# Mutating a nanobody against a beech Suppressor of forked domain-containing protein

The target is the Suppressor of forked domain-containing protein of *Fagus sylvatica*, possibly just one domain of it: MAEDVPQNPTTSSAFDSNSDDEAQQKAELQTLETKLSSNPSNYDAHVQYIKLLRKMGELEKLRQAREAMSELFLLAPYMWQEWAKDEASLTTRSEAVDAIKKLYE

The starting nanobody, numbered sequentially like the target: QVQLVESGGGLVQAGGSLRLSCAASRSTSGFLRMGWYRQAPGKQRELVADIIMAFLPDYADSVKGRFTIARDNAKNTAYLQMNSLKPEDTAVYYCNAKYGRGGRLELWGQGTQVTVSS

The predicted pose of the binder on its target:
């Protein structure tokens, strides 16, 4: 299992769930966004971007990144399947939020 | 209610530059696309430029190399830098945003006039 951040002497990094992990993930995310800005056709960078966004729970960016990738590439079947599964979960939660907002308008 | 407010339009000589801004009244991080359309008298509204997220821009052929779109979600604003302006660029410029699943929901600004004199 990969170590998230080298830091103070700790017996195991598997128990480290602090802001250093989030900061490292955000820095990696920004690196991927820069790479994609420089080369929007970098397929592997798009795959890595989606994977990281999903891991971080960046659900709105994840949806946007999948929409963008589907416009640029022919997606493999597993990508469509994962997208559909995630959207079913997000749609249920999002529909409840949207319904509540509509009542208060 | 979410609103888009354009600014930066005006009168400019041919060859000049303008920078349009489009400020949203709420966070733009959920917008799939933001962009600019324009409508000249007697013509249909046409896409000028849009940007997916903050890093995937697209341009109408007539403005490529002259216009640059950028988006700053920290400021909830999109920008259109317009260089080497021509009289043909004279139009009302509208900010647009697309959001929701599949970009199915849409917002429009009120428009800002750009007039390029010879």
């Amino acid at each position: 299992m990969a170590e998230d951040v080298p830091q103070n002497p700790t017996t195991s990094s598997a128990f480290d769930s602090n802001s250093d992990d989030e900061a490292q993930q955000k820095a990696e995310l920004q690196t991927l966004e820069t790479k994609l800005s420089s080369n929007p056709s970098n397929y592997d960078a798009h795959v890595q971007y989606i994977k990281l966004l999903r891991k971080m729970g960046e659900l709105e960016k994840l949806r946007q990144a999948r929409e963008a990738m589907s416009e640029l590439f022919l997606l493999a079947p597993y990508m469509w399947q994962e997208w559909a599964k995630d959207e079913a979960s997000l749609t249920t939660r999002s529909e409840a939020v949207d319904a509540i907002k509509k009542l208060y308008e | 209610q979410v609103q888009l407010v354009e600014s930066g339009g005006g009168l400019v000589q041919a060859g000049g530059s303008l920078r349009l801004s489009c400020a949203a009244s709420r966070s733009t991080s959920g917008f799939l696309r933001m962009g600019w359309y324009r409508q000249a008298p007697g013509k249909q509204r046409e896409l000028v430029a849009d940007i997916i997220m903050a890093f995937l821009p697209d341009y109408a052929d007539s403005v490529k190399g002259r216009f640059t779109i950028a988006r700053d979600n920290a400021k909830n604003t999109a920008y259109l830098q317009m260089n080497s302006l021509k009289p043909e660029d004279t139009a009302v410029y509208y900010c647009n945003a697309k959001y929701g699943r599949g970009g199915r929901l849409e917002l429009w600004g009120q428009g800002t006039q750009v007039t390029v004199s010879s």

Every structure and binding outcome here comes from prediction, and none has been measured.

## I52L+L56I

What happens when an isoleucine and a leucine trade places in the binder's CDR2 loop?

Prediction: The mutant is predicted to bind far more tightly than the starting nanobody, and it becomes the working design.

The starting sequence cannot be placed reliably on the target. In the mutant, binder L52 rests against target A68, and binder I56 lies against target L36 and P40. Leucine and isoleucine are equal in size, but isoleucine branches closer to the backbone, so the gain probably reflects a better match in shape to these nonpolar spots. Because the mutations arrive together, neither can claim it alone.

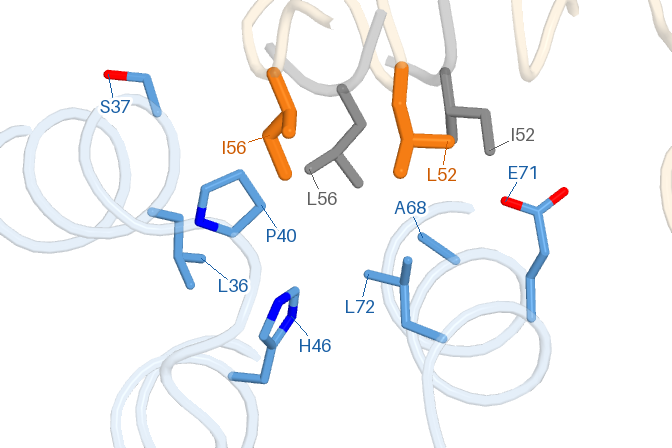
Binder mutations I52L+L56I, with old side chains in gray, new ones in orange, and target residues including L36, P40 and A68 in blue. The close-ups each come from a single predicted structure, whose polar contacts are dashed; the text follows the consensus of the predictions, so the two can differ.

## R26D+F55V+I56V

How does the binder respond to a charge reversal in CDR1 together with two valines in CDR2?

Prediction: Predicted affinity falls steeply, and the working design stays as it is.

Binder F55 normally lies against target E33, L36 and Y49, while its neighbor I56 covers target L36 and P40. The mutant has no dependable binding position. Valine is nonpolar but may be too short to cover this patch. Binder R26 has no lasting contact to lose, which makes the CDR2 mutations the likelier cause, although the charge reversal could contribute.

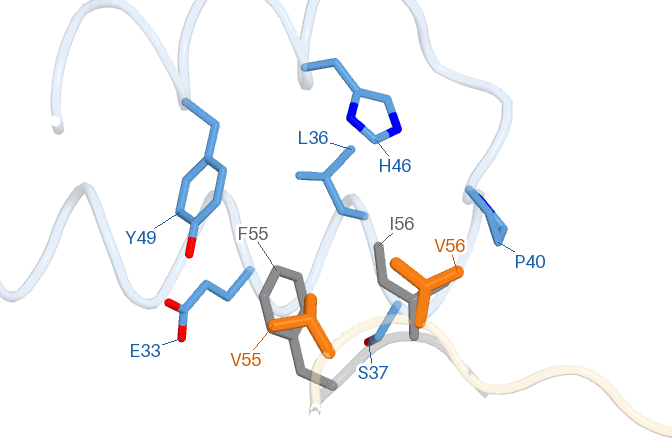
F55V+I56V overlaid on the working design's pose, near target E33, L36, P40 and Y49.

## L52F

What does an aromatic ring do in place of the binder's leucine at position 52?

Prediction: This mutant comes out far behind in the prediction, so L52 stays.

Leucine sits against target A68, whereas with phenylalanine no convincing complex forms. Both side chains are hydrophobic, so this single mutation suggests that size and shape matter here. A broad, rigid ring may not fit against the target helix where the smaller, branched leucine does.

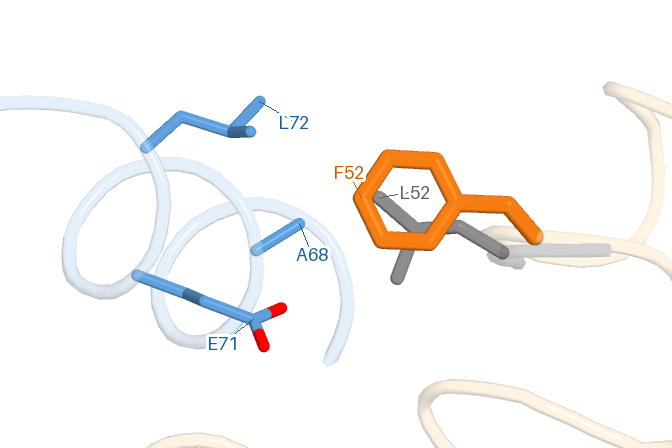
L52F beside target A68, E71 and L72.

## F55H+R104Y

How does the binder fare with histidine at CDR2 position 55 and tyrosine at CDR3 position 104?

Prediction: It is predicted to bind much more weakly, and neither mutation is kept.

The mutant cannot be placed with confidence, so nothing identifiable replaces the contacts of binder F55 with target E33, L36 and Y49. Histidine keeps a ring, but a smaller and more polar one that plausibly suits this patch less well. Binder R104 makes no consistent contact, though its replacement may share the blame.

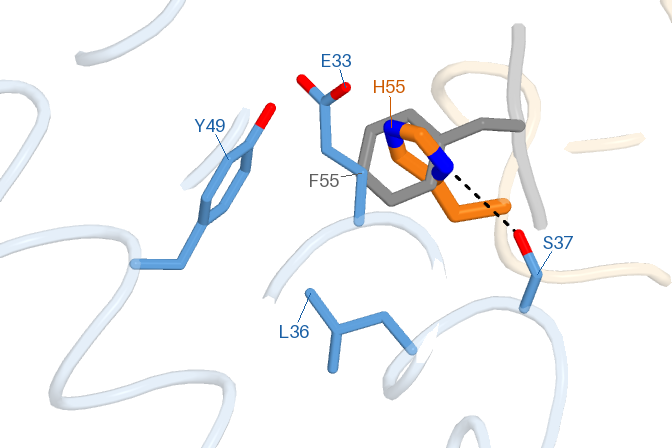
F55H with target E33, L36, S37 and Y49.

## F55L

What if binder position 55 stays hydrophobic but gives up its ring?

Prediction: Predicted affinity falls, and the working design retains F55.

Binder L55 still touches target E33 and Y49, and it makes a backbone hydrogen bond with target S37. Elsewhere, binder L32 picks up a contact with target Q64. However, neither L55 nor the binder's I56 now reaches target L36. The new contacts apparently do not make up for that loss, suggesting that the broad face of phenylalanine helps seat this whole stretch of CDR2.

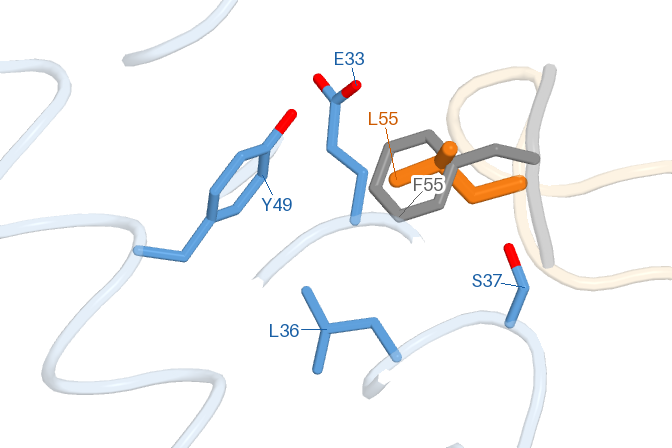
F55L next to target E33, L36, S37 and Y49.

## R33Y+G102D+L105F

What follows when a CDR1 arginine becomes tyrosine while CDR3 takes on an aspartate and a phenylalanine?

Prediction: The mutant lands far behind in the prediction and is set aside.

In the working design, binder R33 forms a salt bridge with target E71, and binder G102 has a backbone hydrogen bond with target E67. Binder L105 has no regular partner. The mutant finds no reliable pose. Tyrosine removes the positive charge that pairs with E71, and aspartate brings a negative charge toward E67. Either could be costly on this acidic surface, but the effects of the three mutations cannot be separated.

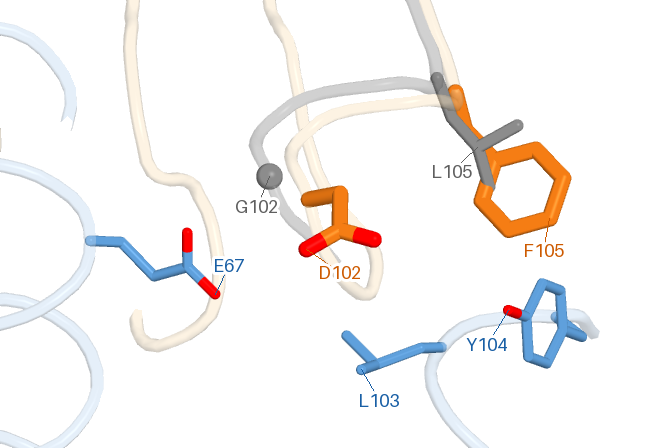
G102D+L105F overlaid on the working design's pose, with target E67, L103 and Y104.

## S29T+F55H

What is the effect of pairing histidine at position 55 with a threonine in CDR1?

Prediction: Binding is predicted to be far weaker, leaving the working design unchanged.

The nanobody adopts a different pose. Binder S29 has a hydrogen bond to target E60 and a backbone one to Q64, whereas T29 touches and hydrogen-bonds to target E67. Binder H55 gives up phenylalanine's packing on target E33, L36 and Y49, instead hydrogen-bonding to Y49 and Q64 and leaning on K61. New hydrogen bonds need not mean progress, since here they belong to an arrangement that the prediction favors much less.

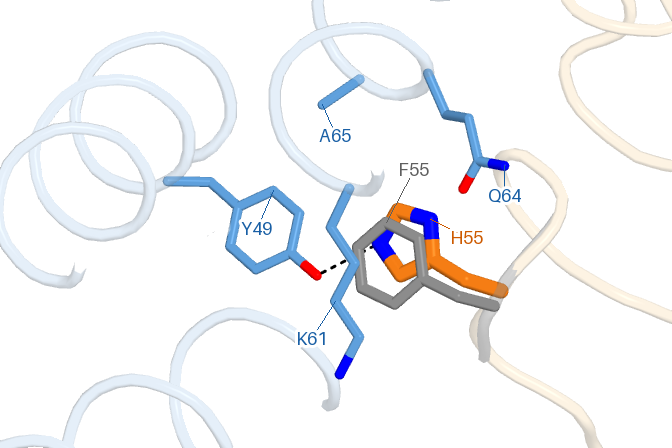
F55H with the earlier binder overlaid on the mutant's pose, near target Y49, K61 and Q64.

## F55R+L105I

How do a positive charge at position 55 and a leucine isomer at position 105 affect the binder?

Prediction: Predicted affinity drops sharply, and both mutations are discarded.

No trustworthy pose emerges. Arginine could in principle pair with target E33, but binder F55 also covers target L36 and Y49, where a flexible, charged side chain is probably a poor substitute. Binder L105 has no persistent contact, making L105I the less likely cause, though it is not tested alone.

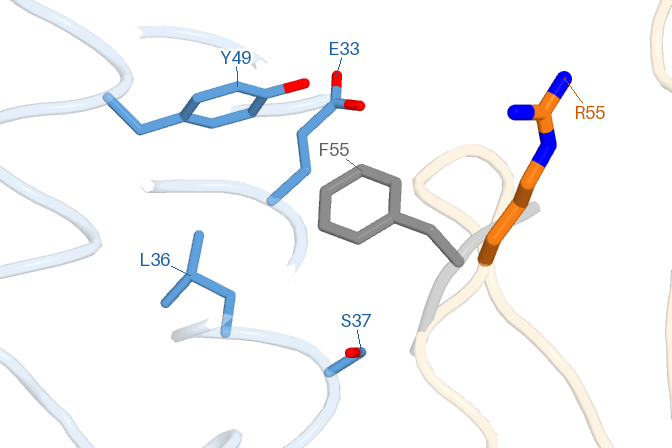
F55R overlaid on the working design's pose, beside target E33, L36 and Y49.

## A54G

What comes of removing the methyl group at CDR2 position 54?

Prediction: The mutant comes out ahead in the prediction, and G54 joins the working design.

Neither alanine nor glycine holds a steady contact with the target, and binder S29 loses its hydrogen bond to target E60, so the contacts do not explain the gain. One possibility is that glycine's wider range of backbone angles eases the loop between binder M53 and F55.

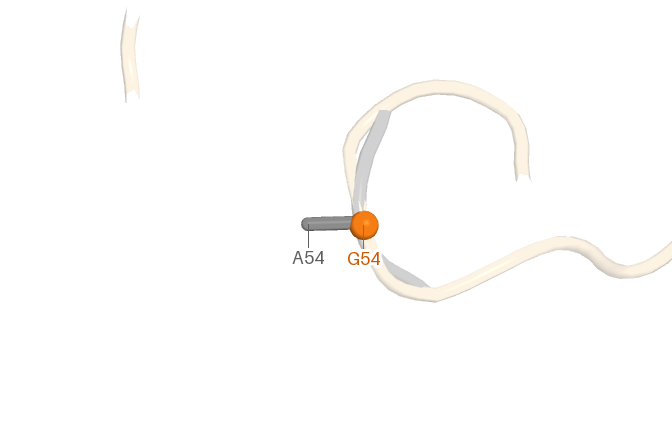
A54G in the binder, with no target residue close enough to be drawn.

## K98R+L105E

What happens when a CDR3 lysine becomes arginine and a leucine in the same loop becomes glutamate?

Prediction: Predicted affinity rises, and both mutations are carried forward.

Neither binder position engages the target consistently, before or after, so direct contacts offer no explanation. K98R preserves a positive charge, while L105E replaces a hydrophobic side chain with an acidic one. They might influence the shape of the loop, but their separate contributions are unknown.

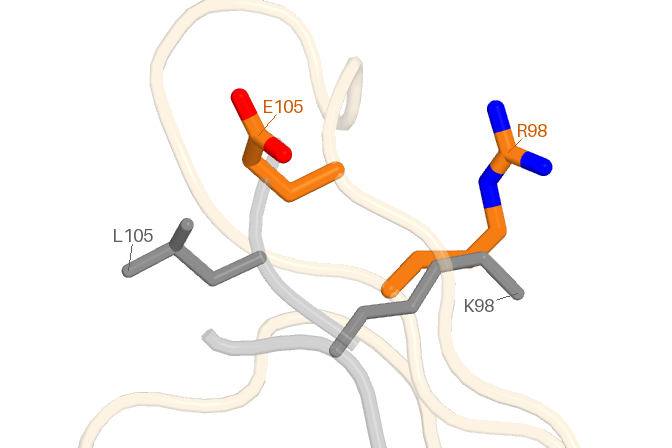
K98R+L105E in the binder, with no target residue near enough to show.

## F55H+G100E

How does histidine at position 55 behave alongside a glutamate at CDR3 position 100?

Prediction: The mutant is predicted to bind far more weakly and is not retained.

The pose changes. Binder F55, which by now has a backbone hydrogen bond to target S37 as well as its usual packing, gives way to a histidine that hydrogen-bonds to target Y49 and Q64 and touches K61. Binder G100 only grazes target E67, and E100 only grazes target L72. Added negative charge may be unwelcome near this acidic helix. Still, every mutant containing F55H fares badly despite different accompanying mutations, which casts suspicion on the histidine.

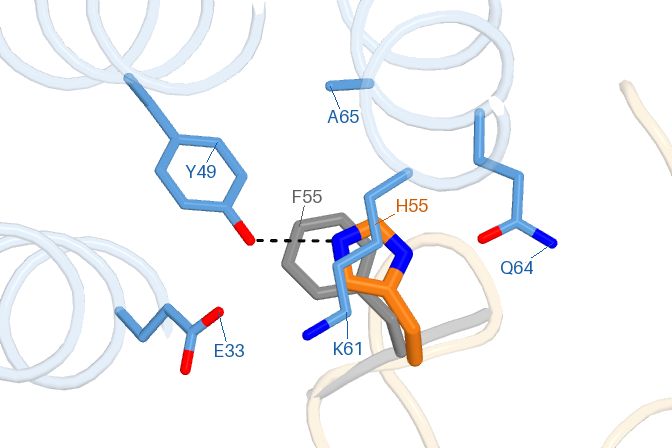
F55H with the earlier binder overlaid on the mutant's pose, among target E33, Y49, K61 and Q64.

## S29N+L32F+R101T

What results from asparagine and phenylalanine in CDR1, combined with threonine in place of a CDR3 arginine?

Prediction: This mutant is predicted to bind more tightly, and all three mutations enter the working design.

Binder F32 keeps leucine's contacts with target E67 and A68 and extends to Q64 and E71. Binder T101 nestles against target W80 and W83, whereas R101 merely brushes E67. Binder N29 loses serine's backbone hydrogen bond to target Q64 and makes only a glancing contact with R63.

Other CDR3 contacts change too. Binder R98 gains a salt bridge to target E71, binder G100 gains a backbone hydrogen bond to target E67, and binder G102 moves its backbone bond from target E67 to S70. Broader coverage of the helix and a better seated CDR3 plausibly account for the gain, but no single mutation can be credited.

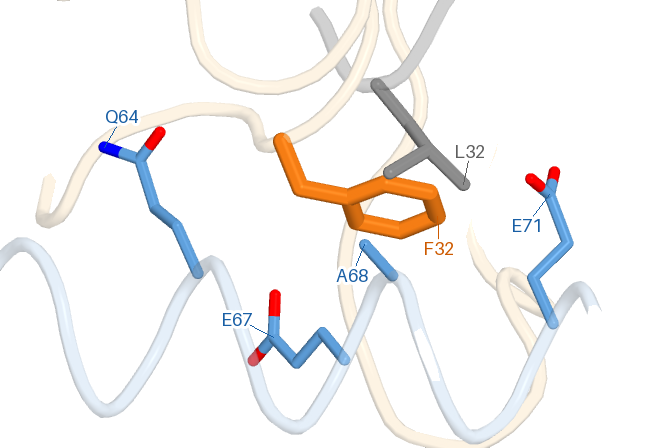
L32F alongside target Q64, E67, A68 and E71.

## L52S

What does a small polar side chain do at binder position 52?

Prediction: Predicted affinity falls a long way, so leucine remains.

With serine replacing the leucine that meets target A68, the nanobody has no well-defined position. Serine probably leaves this nonpolar spot underfilled and offers a hydroxyl that alanine's methyl group cannot satisfy. Together with L52F, this points to a narrow preference for a medium-sized aliphatic side chain.

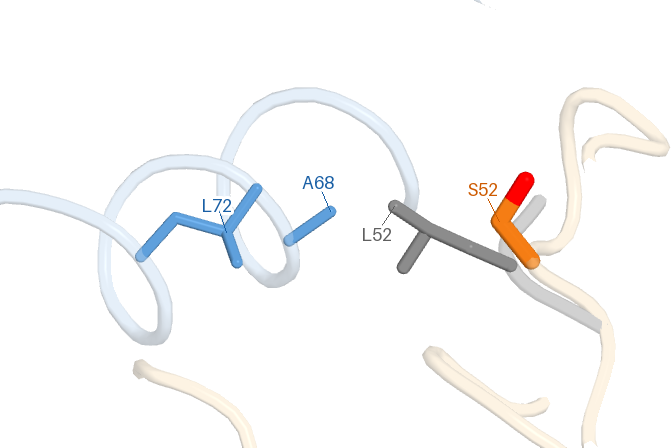
L52S overlaid on the working design's pose, near target A68 and L72.

## N29F+R33T

How does the binder fare with phenylalanine at position 29 and threonine at position 33, both in CDR1?

Prediction: It comes out far behind in the prediction, and the working design stands.

Binder N29 only skims target R63, but binder R33 supplies a salt bridge to target E71 that short, neutral threonine cannot make. The mutant yields no credible complex. Both mutants that replace R33 behave this way, which is consistent with an important salt bridge. Neither isolates it, however, and the bulk of F29 may also interfere.

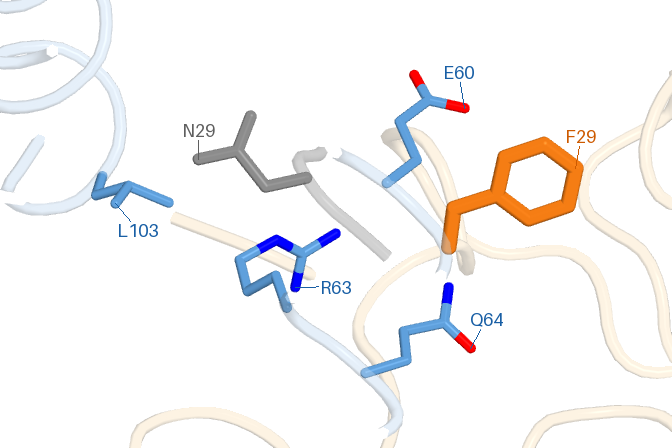
N29F overlaid on the working design's pose, with target E60, R63 and Q64.

## R98V

What happens when valine replaces the arginine at CDR3 position 98?

Prediction: The mutant is predicted to bind much more weakly, so R98 is kept.

Binder R98 pairs with target E71, whereas V98 has no stable contact and the nanobody sits differently. This single mutation suggests that arginine's charge and reach matter here. R98 has no steady target partner when it first enters the design, so a residue's role can change as its surroundings do.

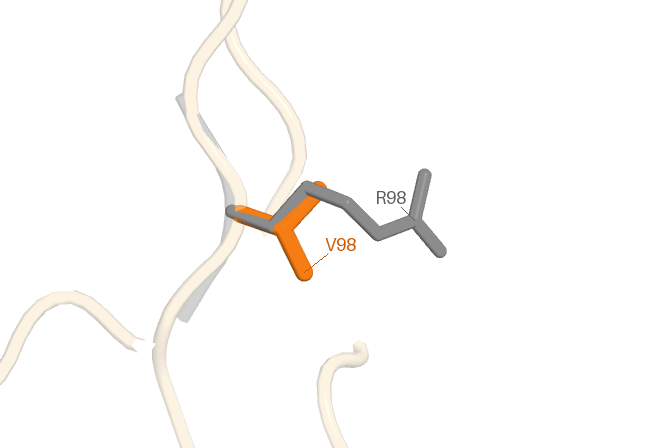
R98V with the earlier binder overlaid on the mutant's pose and no target residue close enough to be drawn.

## M53N+F55Y+T101N

What is the effect of asparagines at positions 53 and 101, plus a hydroxyl on the ring at position 55?

Prediction: Predicted affinity falls heavily, and none of these mutations is adopted.

All three alter packing residues. Binder M53 lies among target Y49, Q64, A65 and A68, binder F55 covers target E33, L36 and Y49, and binder T101 meets target W80 and W83. The mutant cannot be positioned reliably. Each replacement adds polarity or removes nonpolar surface, a likely handicap at these sites, but whether any would be tolerated alone is unknown.

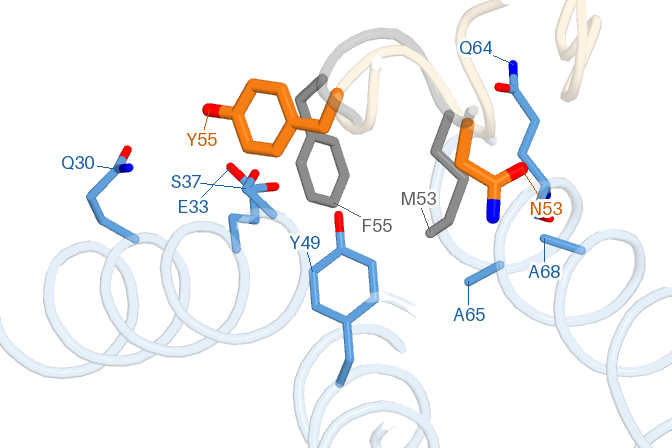
M53N+F55Y overlaid on the working design's pose, near target E33, Y49, Q64, A65 and A68.

## S29N+L32F+I52L+A54G+L56I+K98R+R101T+L105E

The best design overall carries these mutations, has a confidently modelled interface, and is predicted to bind far more tightly than the starting nanobody.

Its sequence is: QVQLVESGGGLVQAGGSLRLSCAASRSTNGFFRMGWYRQAPGKQRELVADILMGFIPDYADSVKGRFTIARDNAKNTAYLQMNSLKPEDTAVYYCNARYGTGGREELWGQGTQVTVSS

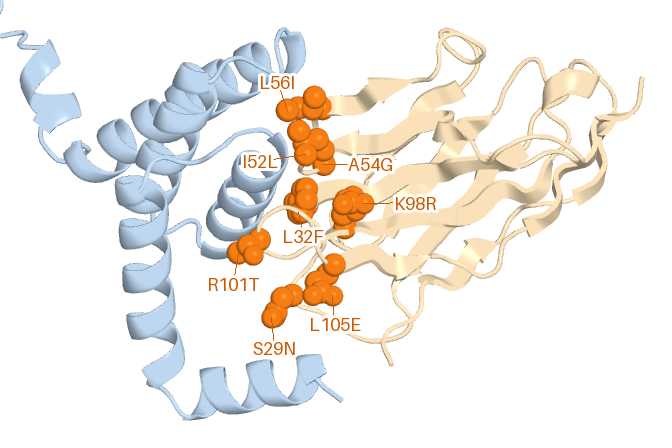
The whole final complex, with the target in pale blue, the binder in pale orange, and side chains that differ from the start as orange spheres.

## What this target wants from a binder

The predictions favor a hydrophobic CDR2 with closely matched shapes. Binder L52 meets target A68, binder M53 spans from target Y49 to the helix bearing A65 and A68, and binder F55 and I56 cover the patch around target L36. Single mutations support leucine over phenylalanine or serine at 52, phenylalanine over leucine at 55, and glycine over alanine at 54, although that glycine has no steady contact.

Along the target's acidic helix, the predictions favor binder arginines at 33 and 98, both paired with target E71, with the more direct evidence for R98. Binder G100 and G102 make backbone hydrogen bonds to target E67 and S70. An aromatic F32 along that helix and a compact T101 against target W80 and W83 complete the interface, though they are favored only as part of a combination.

The predictions argue against resizing binder L52, putting smaller or more polar side chains at 55, and removing either arginine that pairs with target E71. More tentatively, since the evidence comes from combined mutations, they also disfavor acidic residues at binder positions 100 and 102, valine at 56, and asparagine at 53 or 101.